Stepwise changes to a minibinder against an EthD domain-containing protein

The target was an EthD domain-containing protein: MSSKQVIVNILYPKEAASNFDMEYYIKTHMPLVQKIWGPLGLKSWTVGTVNPESGFHVQAFLVWDSLDAFEKAPADEIFGDIKNFTNATPVRWVGQLYGHSAISS

The starting minibinder was: NEELSDEVSILRSNFRFAVYMFEMANAAGKIKGNEALKRQIRANLAALRRAGEALMAEPGLSAEDRRRLEAFFRDFERVRANVERVVGQ

Predicted complex (target, then binder):
């Protein structure tokens, strides 16, 4: 396989949980992300909670066509929108994607 | 080999984001008095350092990727020192 997809995990610290606006995140921020990044190589996004004992309370997973596409994508508008749903400083980890399946009825 | 080269590229991407988030938080005045954020920042840098050290130790590491990791460690040390000046206040 010549080009490898990547998974991007975005984690929001548990200490900011009371200030996280999930409705804005899902209904405004992620649609903005999809609008800007979808044409550029973003293939899916998934958002959920996570056990706060991990140190985080919200997680997002983004699947991208490649690391290069992800790094070249313009991010100023998306990063500038973070203040509208959290005062947290997110942690982000990129990894190689080894498998992905959406199983529906 | 190609797998190690991809891992070096991923390490560098993770590092750039950690730096960007630190700079944004610092510029916004979010770090002073925030011990949880200070711990988060220090832990993230420590994880990046360990990942870089593991890659440097790989026997299959190419000369080009070794040079990329050496550059990473130079940049990492400059950033770490600056972070400690800010976080240690």
């Amino acid at each position: 396989m010549s080009s490898k997809q990547v998974i991007v995990n975005i984690l929001y610290p548990k200490e900011a949980a009371s200030n996280f606006d999930m409705e804005y995140y899902i209904k405004t921020h992620m649609p903005l992300v999809q609008k800007i990044w979808g044409p550029l190589g973003l293939k899916s996004w998934t958002v959920g909670t996570v056990n706060p004992e991990s140190g985080f309370h919200v997680q997002a997973f983004l699947v991208w066509d490649s690391l290069d596409a992800f790094e070249k994508a313009p991010a100023d508008e998306i990063f500038g929108d973070i203040k509208n749903f959290t005062n947290a400083t997110p942690v982000r980890w990129v990894g190689q994607l080894y498998g992905h399946s959406a199983i529906s009825s | 080999n190609e797998e190690l080269s991809d891992e070096v590229s991923i390490l560098r991407s993770n590092f750039r984001f950690a730096v960007y988030m630190f700079e944004m938080a610092n510029a916004a005045g979010k770090i002073k008095g925030n011990e949880a954020l200070k711990r988060q920042i220090r832990a993230n840098l420590a994880a990046l350092r360990r990942a870089g050290e593991a890659l440097m130790a790989e026997p299959g590491l190419s000369a080009e990727d070794r040079r990329r990791l050496e550059a990473f460690f130079r940049d990492f040390e400059r950033v770490r020192a600056n972070v400690e000046r800010v976080v240690g206040q």

Nothing here was measured; every structure and every effect on binding was predicted by computation.

When it came to E3->H/N44->L, predicted binding to the target got worse, and the starting design remained the baseline. On the binder's first helix, E3 had only grazed target Q96, and histidine made similarly faint contact with target K4, Q96 and Y98. On the second helix, N44 had rested against target V91, whereas leucine lay against target W93. Binder S13 also gained contact with target L67. Losing the V91 contact may have mattered, but the two replacements were not tested separately.

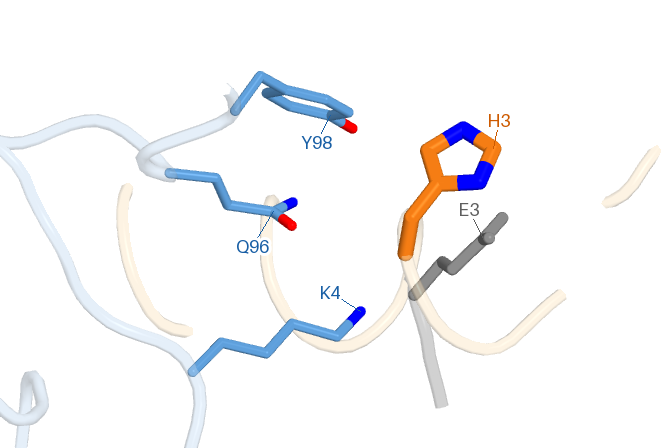
E3->H is shown near target K4, Q96 and Y98, with the old side chain in gray, the new one in orange and target residues in blue. In every panel, a dashed line is a polar contact in that particular model; only those that persist from model to model count as bonds in the text.

For the N14->M/K30->N variant, the computed strength of binding shrank sharply. Binder N14, on the first helix, had lain against target W93 and V94 and formed a hydrogen bond to the V94 backbone, while K30, in a binder loop, had only brushed target N87. The variant could not be placed reliably on the target. Methionine lacks the amide that made the hydrogen bond, so position 14 was the likelier cause.

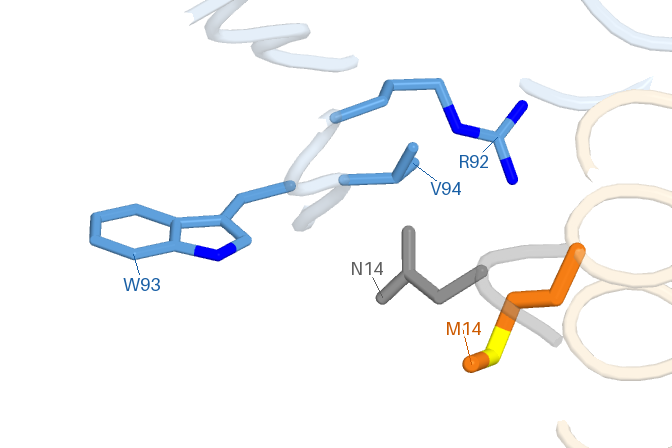
N14->M is shown with target R92, W93 and V94.

With E3->L/I10->L/R16->Y, the design likely ranked below the baseline as a binder. Its position on the target was uncertain, leaving only the old contacts as a guide. Binder E3 had been peripheral, but I10 had covered target V94, G95 and Q96, and R16 had formed a salt bridge with target E71. Tyrosine cannot supply that positive charge, and leucine branches differently from isoleucine, so either change could have contributed.

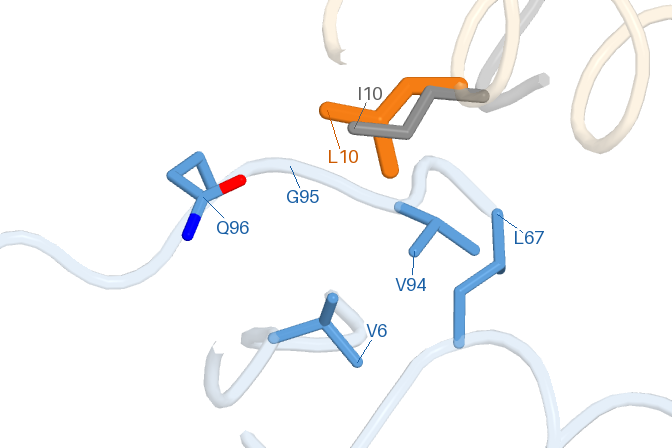
I10->L is shown with target V6, L67, V94, G95 and Q96.

The F17->W variant was assessed next, and its predicted binding was stronger than that of the baseline. Like phenylalanine, tryptophan reached from the first helix to target F79 and R92, and elsewhere binder N44 gained contact with target W93. An aromatic ring suits such neighbors because it can lie against both another ring and the flat end of an arginine. The broader ring may have covered them more fully. W17 was carried forward.

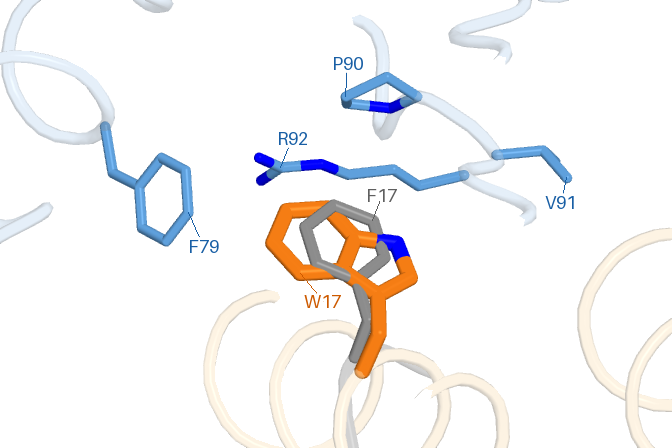
F17->W is shown with target F79, P90, V91 and R92.

Relative to the baseline, D6->E/M21->H/L48->M made the design a much poorer predicted binder. Binder D6 had formed a hydrogen bond with target S2 and a salt bridge with target K4. Binder M21 had rested on target T89 and P90, and L48 on target W93. No dependable bound arrangement emerged for the variant. A longer acid, a polar ring and a more flexible chain could each have disturbed the fit, and this step did not distinguish them.

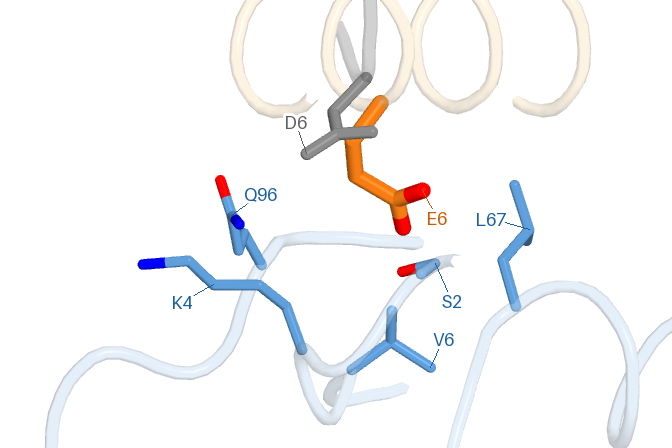
D6->E is shown with target S2, K4, V6, L67 and Q96.

When it came to N44->Q, modelled binding got better, and the replacement joined the baseline. Asparagine and glutamine both lay against target V91 and W93, so the contacts did not explain the gain. Glutamine carries the same amide on a chain one carbon longer, which perhaps let it settle more comfortably on this target strand.

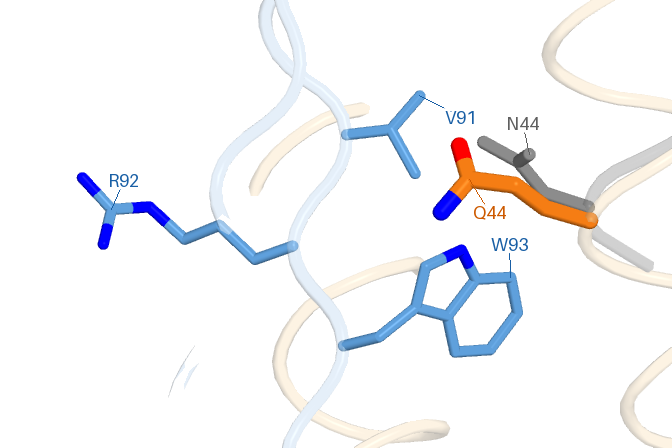
N44->Q is shown with target V91, R92 and W93.

For the N14->W variant, the expected strength of binding fell steeply. Asparagine had fitted beside target W93 and V94 while bonding to the V94 backbone, but with tryptophan no convincing complex formed. Reaching a strand's backbone requires a close approach, and the large ring was probably too bulky for that space.

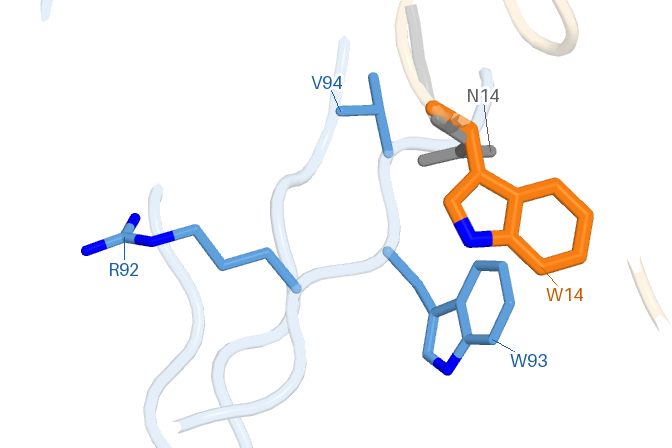
N14->W is shown with target R92, W93 and V94, with the variant laid onto the earlier design's pose.

With A25->G/Q44->R/L48->F, the design was predicted to rank far below the baseline. Binder A25 had scarcely reached target T89, whereas Q44 had lain on target V91 and W93, and L48 on that same tryptophan. The new contacts could not be established. Glycine may have loosened the first helix, or the larger side chains may have crowded the second helix against the target.

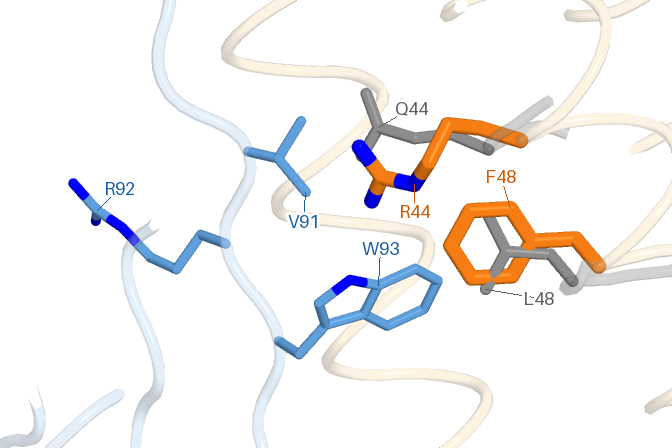
Q44->R/L48->F is shown with target V91, R92 and W93.

The M21->K/L37->I variant was then assessed, and its computed binding was weaker than that of the baseline. Binder M21 had rested on target T89 and P90; lysine lay on target T89 and V91 and formed a hydrogen bond to the T89 backbone. Meanwhile, binder Q40 lost its own bond to that backbone and gained contact with target P13, and position 37 lost its faint touch on T89. Binder W17 and Y20 also parted from target F70 and F79, respectively. The new hydrogen bond thus seemed only to substitute for an old one, while aromatic packing was lost.

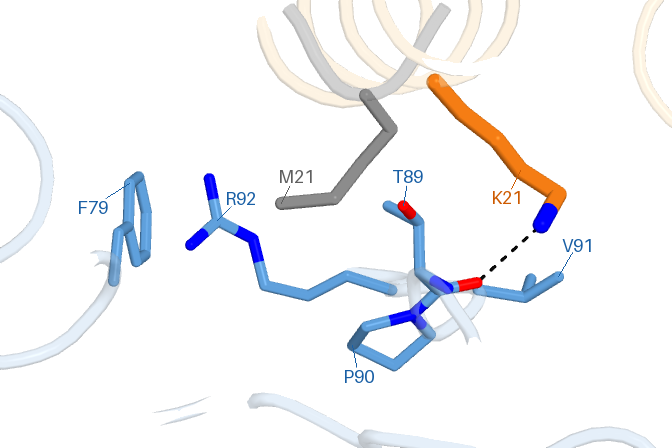
M21->K is shown with target F79, T89, P90, V91 and R92.

Relative to the baseline, N14->V made the design a far poorer binder in the prediction, with no reliable placement on the target. Valine is small, so bulk alone was unlikely to explain the sensitivity of this position. Its side chain cannot reproduce asparagine's hydrogen bond to the backbone of target V94, and its branching is unfavorable in a helix. Together with the methionine and tryptophan variants, this suggested a need for a side chain both short and polar.

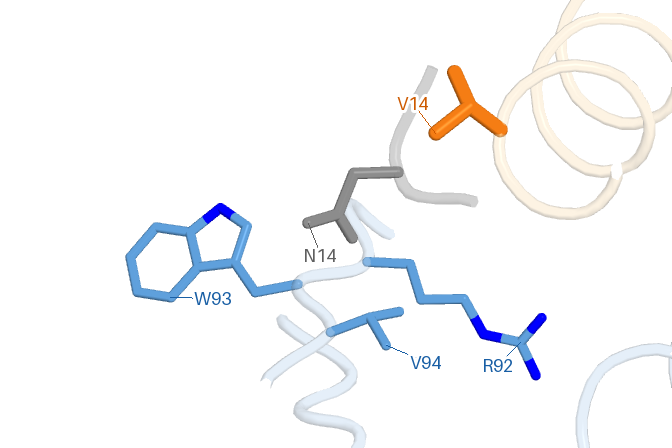
N14->V is shown with target R92, W93 and V94.

When it came to N14->D/Y20->R, predicted binding got better. Aspartate, short and polar like asparagine, kept the contact with target W93 and the hydrogen bond to the V94 backbone, though it no longer packed against V94. Farther along the first helix, arginine preserved tyrosine's contact with target F79 and added a salt bridge to target D76. Binder W17 lost contact with target F70. The new charge pair was a plausible source of the gain, but neither replacement was tested alone. Both entered the baseline.

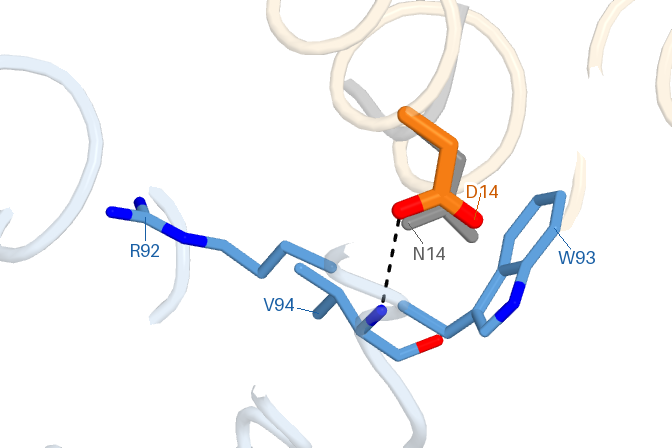
N14->D is shown with target R92, W93 and V94.

For the D14->L/W17->Y/M21->H variant, the modelled strength of binding shrank greatly, and no trustworthy complex was obtained. Leucine could not make aspartate's hydrogen bond to the backbone of target V94, in keeping with the earlier losses at position 14. However, the step also altered the ring facing target F79 and R92 and removed the methionine lying on target F79, T89 and P90, so the cause may have been shared.

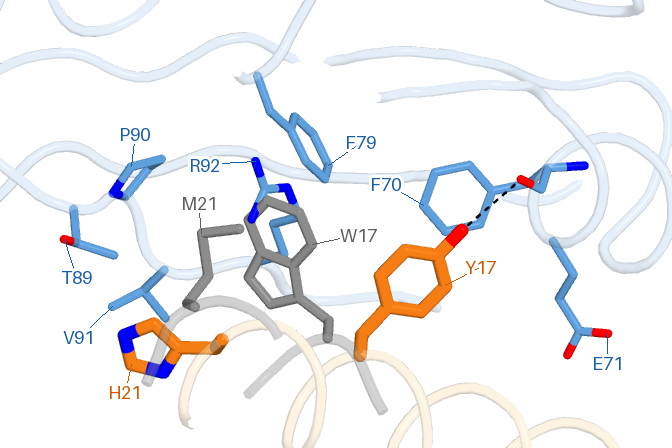
W17->Y/M21->H is shown with target F70, E71, F79 and T89 through R92.

With W17->F, the design likely ranked alongside the baseline as a binder. Phenylalanine kept the contacts with target F79 and R92 and also reached target P90. Tryptophan's earlier advantage was therefore no longer evident, perhaps because binder positions 14, 20 and 44 had since changed. The baseline retained W17.

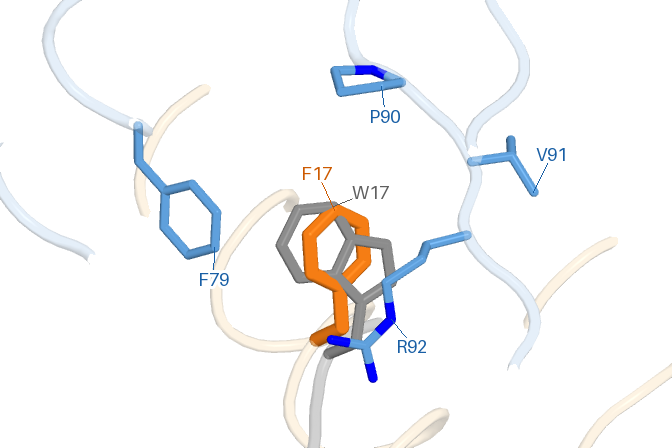
W17->F is shown with target F79, P90, V91 and R92.

The W17->P variant was assessed in turn, and its predicted binding was much weaker than that of the baseline. It found no well-defined position on the target. Proline removed the ring that had lain against target F79 and R92 and, lacking a backbone amide hydrogen, probably also distorted the helix that carried much of the interface.

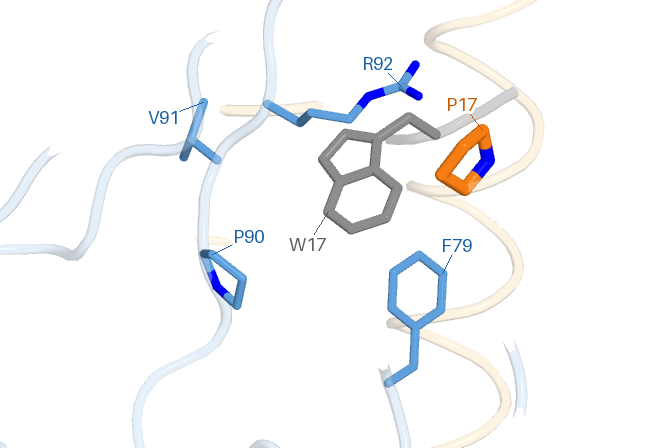
W17->P is shown with target F79, P90, V91 and R92.

Relative to the baseline, Q40->K made the design a poorer predicted binder. Glutamine had reached from the second helix to bond with the backbone of target T89 and rest on target V91; lysine held no stable contact, and the binder shifted. Binder S13 now pressed on target L67 and E71, and W17 on the target's I10. However, binder D6 lost its salt bridge to target K4, and binder I10 and D14 lost their packing on target G95 and W93, respectively. Q40 therefore appeared to help align the whole binder.

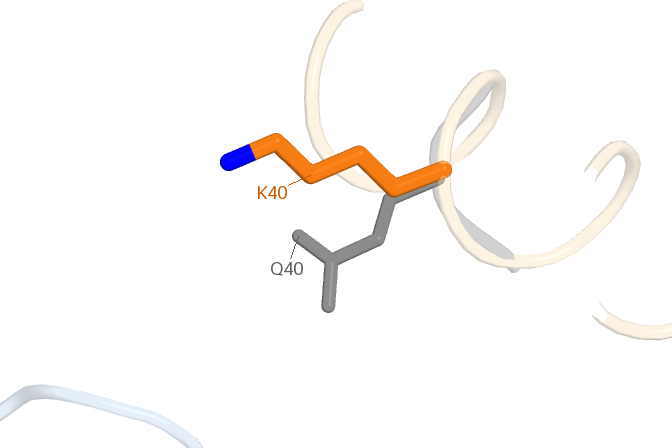
Q40->K is shown with the old binder laid onto the new pose and no target residue close enough to be drawn.

When it came to R20->W, computed binding got much worse. Tryptophan still lay against target F79, but the salt bridge to target D76 was gone, and binder M21 and M24 both lost contact with F79. The large ring may have kept those methionines away. Since tyrosine, arginine and tryptophan all reached F79, arginine's distinction seemed to be its ability to pair with the nearby acid as well.

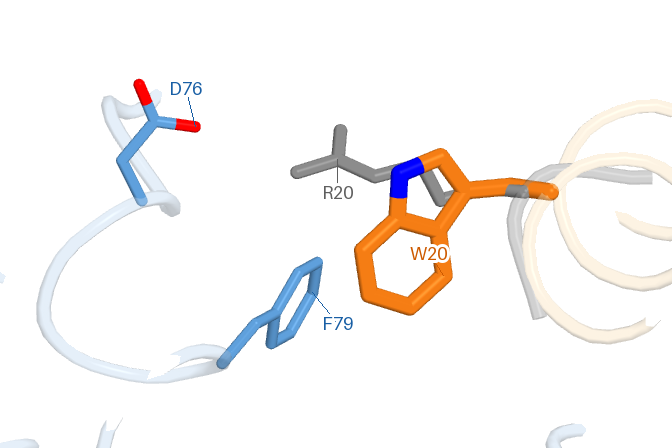
R20->W is shown with target D76 and F79.

For the I10->M/W17->F/A51->V variant, the predicted strength of binding grew, and all three replacements were carried forward. Methionine covered target V94 and G95, as isoleucine had. Phenylalanine kept target F79 and R92 and added P90 and V91, while binder position 51, on the second helix, made no lasting contact before or after. Because W17->F alone had been about neutral, the gain probably involved M10, V51 or their combination with F17.

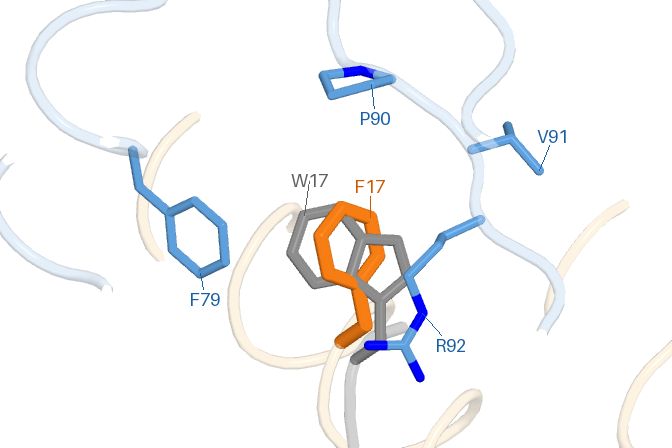
W17->F is shown with target F79, P90, V91 and R92.

With D6->K/S13->N/L37->V, the design was expected to rank far below the baseline. At binder position 6, lysine exchanged the salt bridge with target K4 for packing on target Q96. Asparagine kept serine's hydrogen bonds to target E71 and R92 and also pressed on E71, while position 37 still only grazed target T89. Binder M10 gained target Q96, and target V91 met binder Q44 but lost binder F17. Reversing the charge near K4 was a plausible cause, although crowding at position 13 could not be excluded.

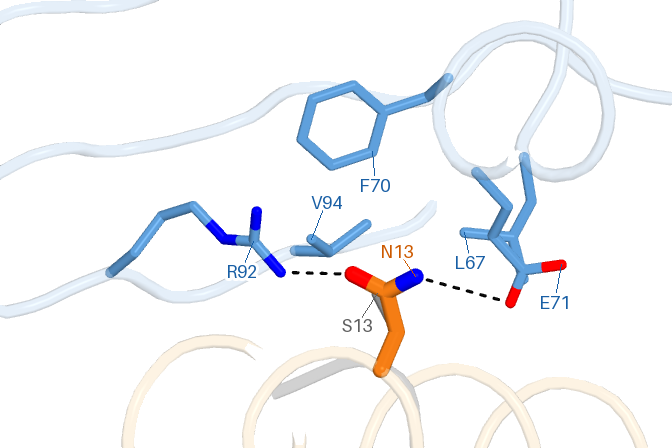
S13->N is shown with target L67, F70, E71, R92 and V94.

The best design overall carried I10->M/N14->D/Y20->R/N44->Q/A51->V, with position 17 returned to its original phenylalanine. It was predicted to bind far better than the starting design, through a confidently modelled interface in which binder D14 also formed a salt bridge with target R92.

Its sequence was: NEELSDEVSMLRSDFRFAVRMFEMANAAGKIKGNEALKRQIRAQLAALRRVGEALMAEPGLSAEDRRRLEAFFRDFERVRANVERVVGQ

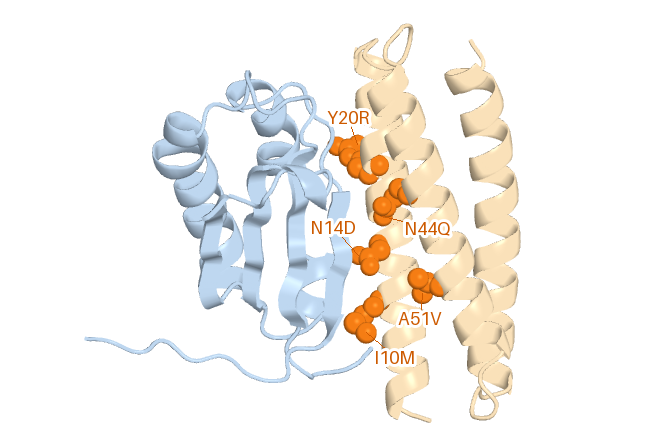
The whole final complex is shown with the target in pale blue, the binder in pale orange and the side chains that differ from the start as orange spheres.

The predictions favored a binder that laid two helices along target residues T89 to Q96 and reached their backbone with polar side chains. Binder position 14 was especially selective, accepting asparagine or aspartate to bond with the backbone of target V94. Glutamine at 40 served a similar role at target T89, and serine at 13 bonded to target E71 and R92. Around these, the favored design matched charges, with binder D6 facing target K4, binder R16 facing target E71 and binder R20 facing target D76.

For packing, the predictions favored phenylalanine or tryptophan at binder position 17 against target F79 and R92, with methionines at 21 and 24 also meeting F79. Methionine or isoleucine at binder position 10 covered target V94 and G95, and binder Q44, A47 and L48 gathered on target W93. The clearest things to avoid, each tested alone, were tryptophan or valine at 14, proline at 17, tryptophan at 20 and lysine at 40. Reversing the charge at 6, removing it at 16 and placing histidine or lysine at 21 also appeared unfavorable, though only in combination with other replacements.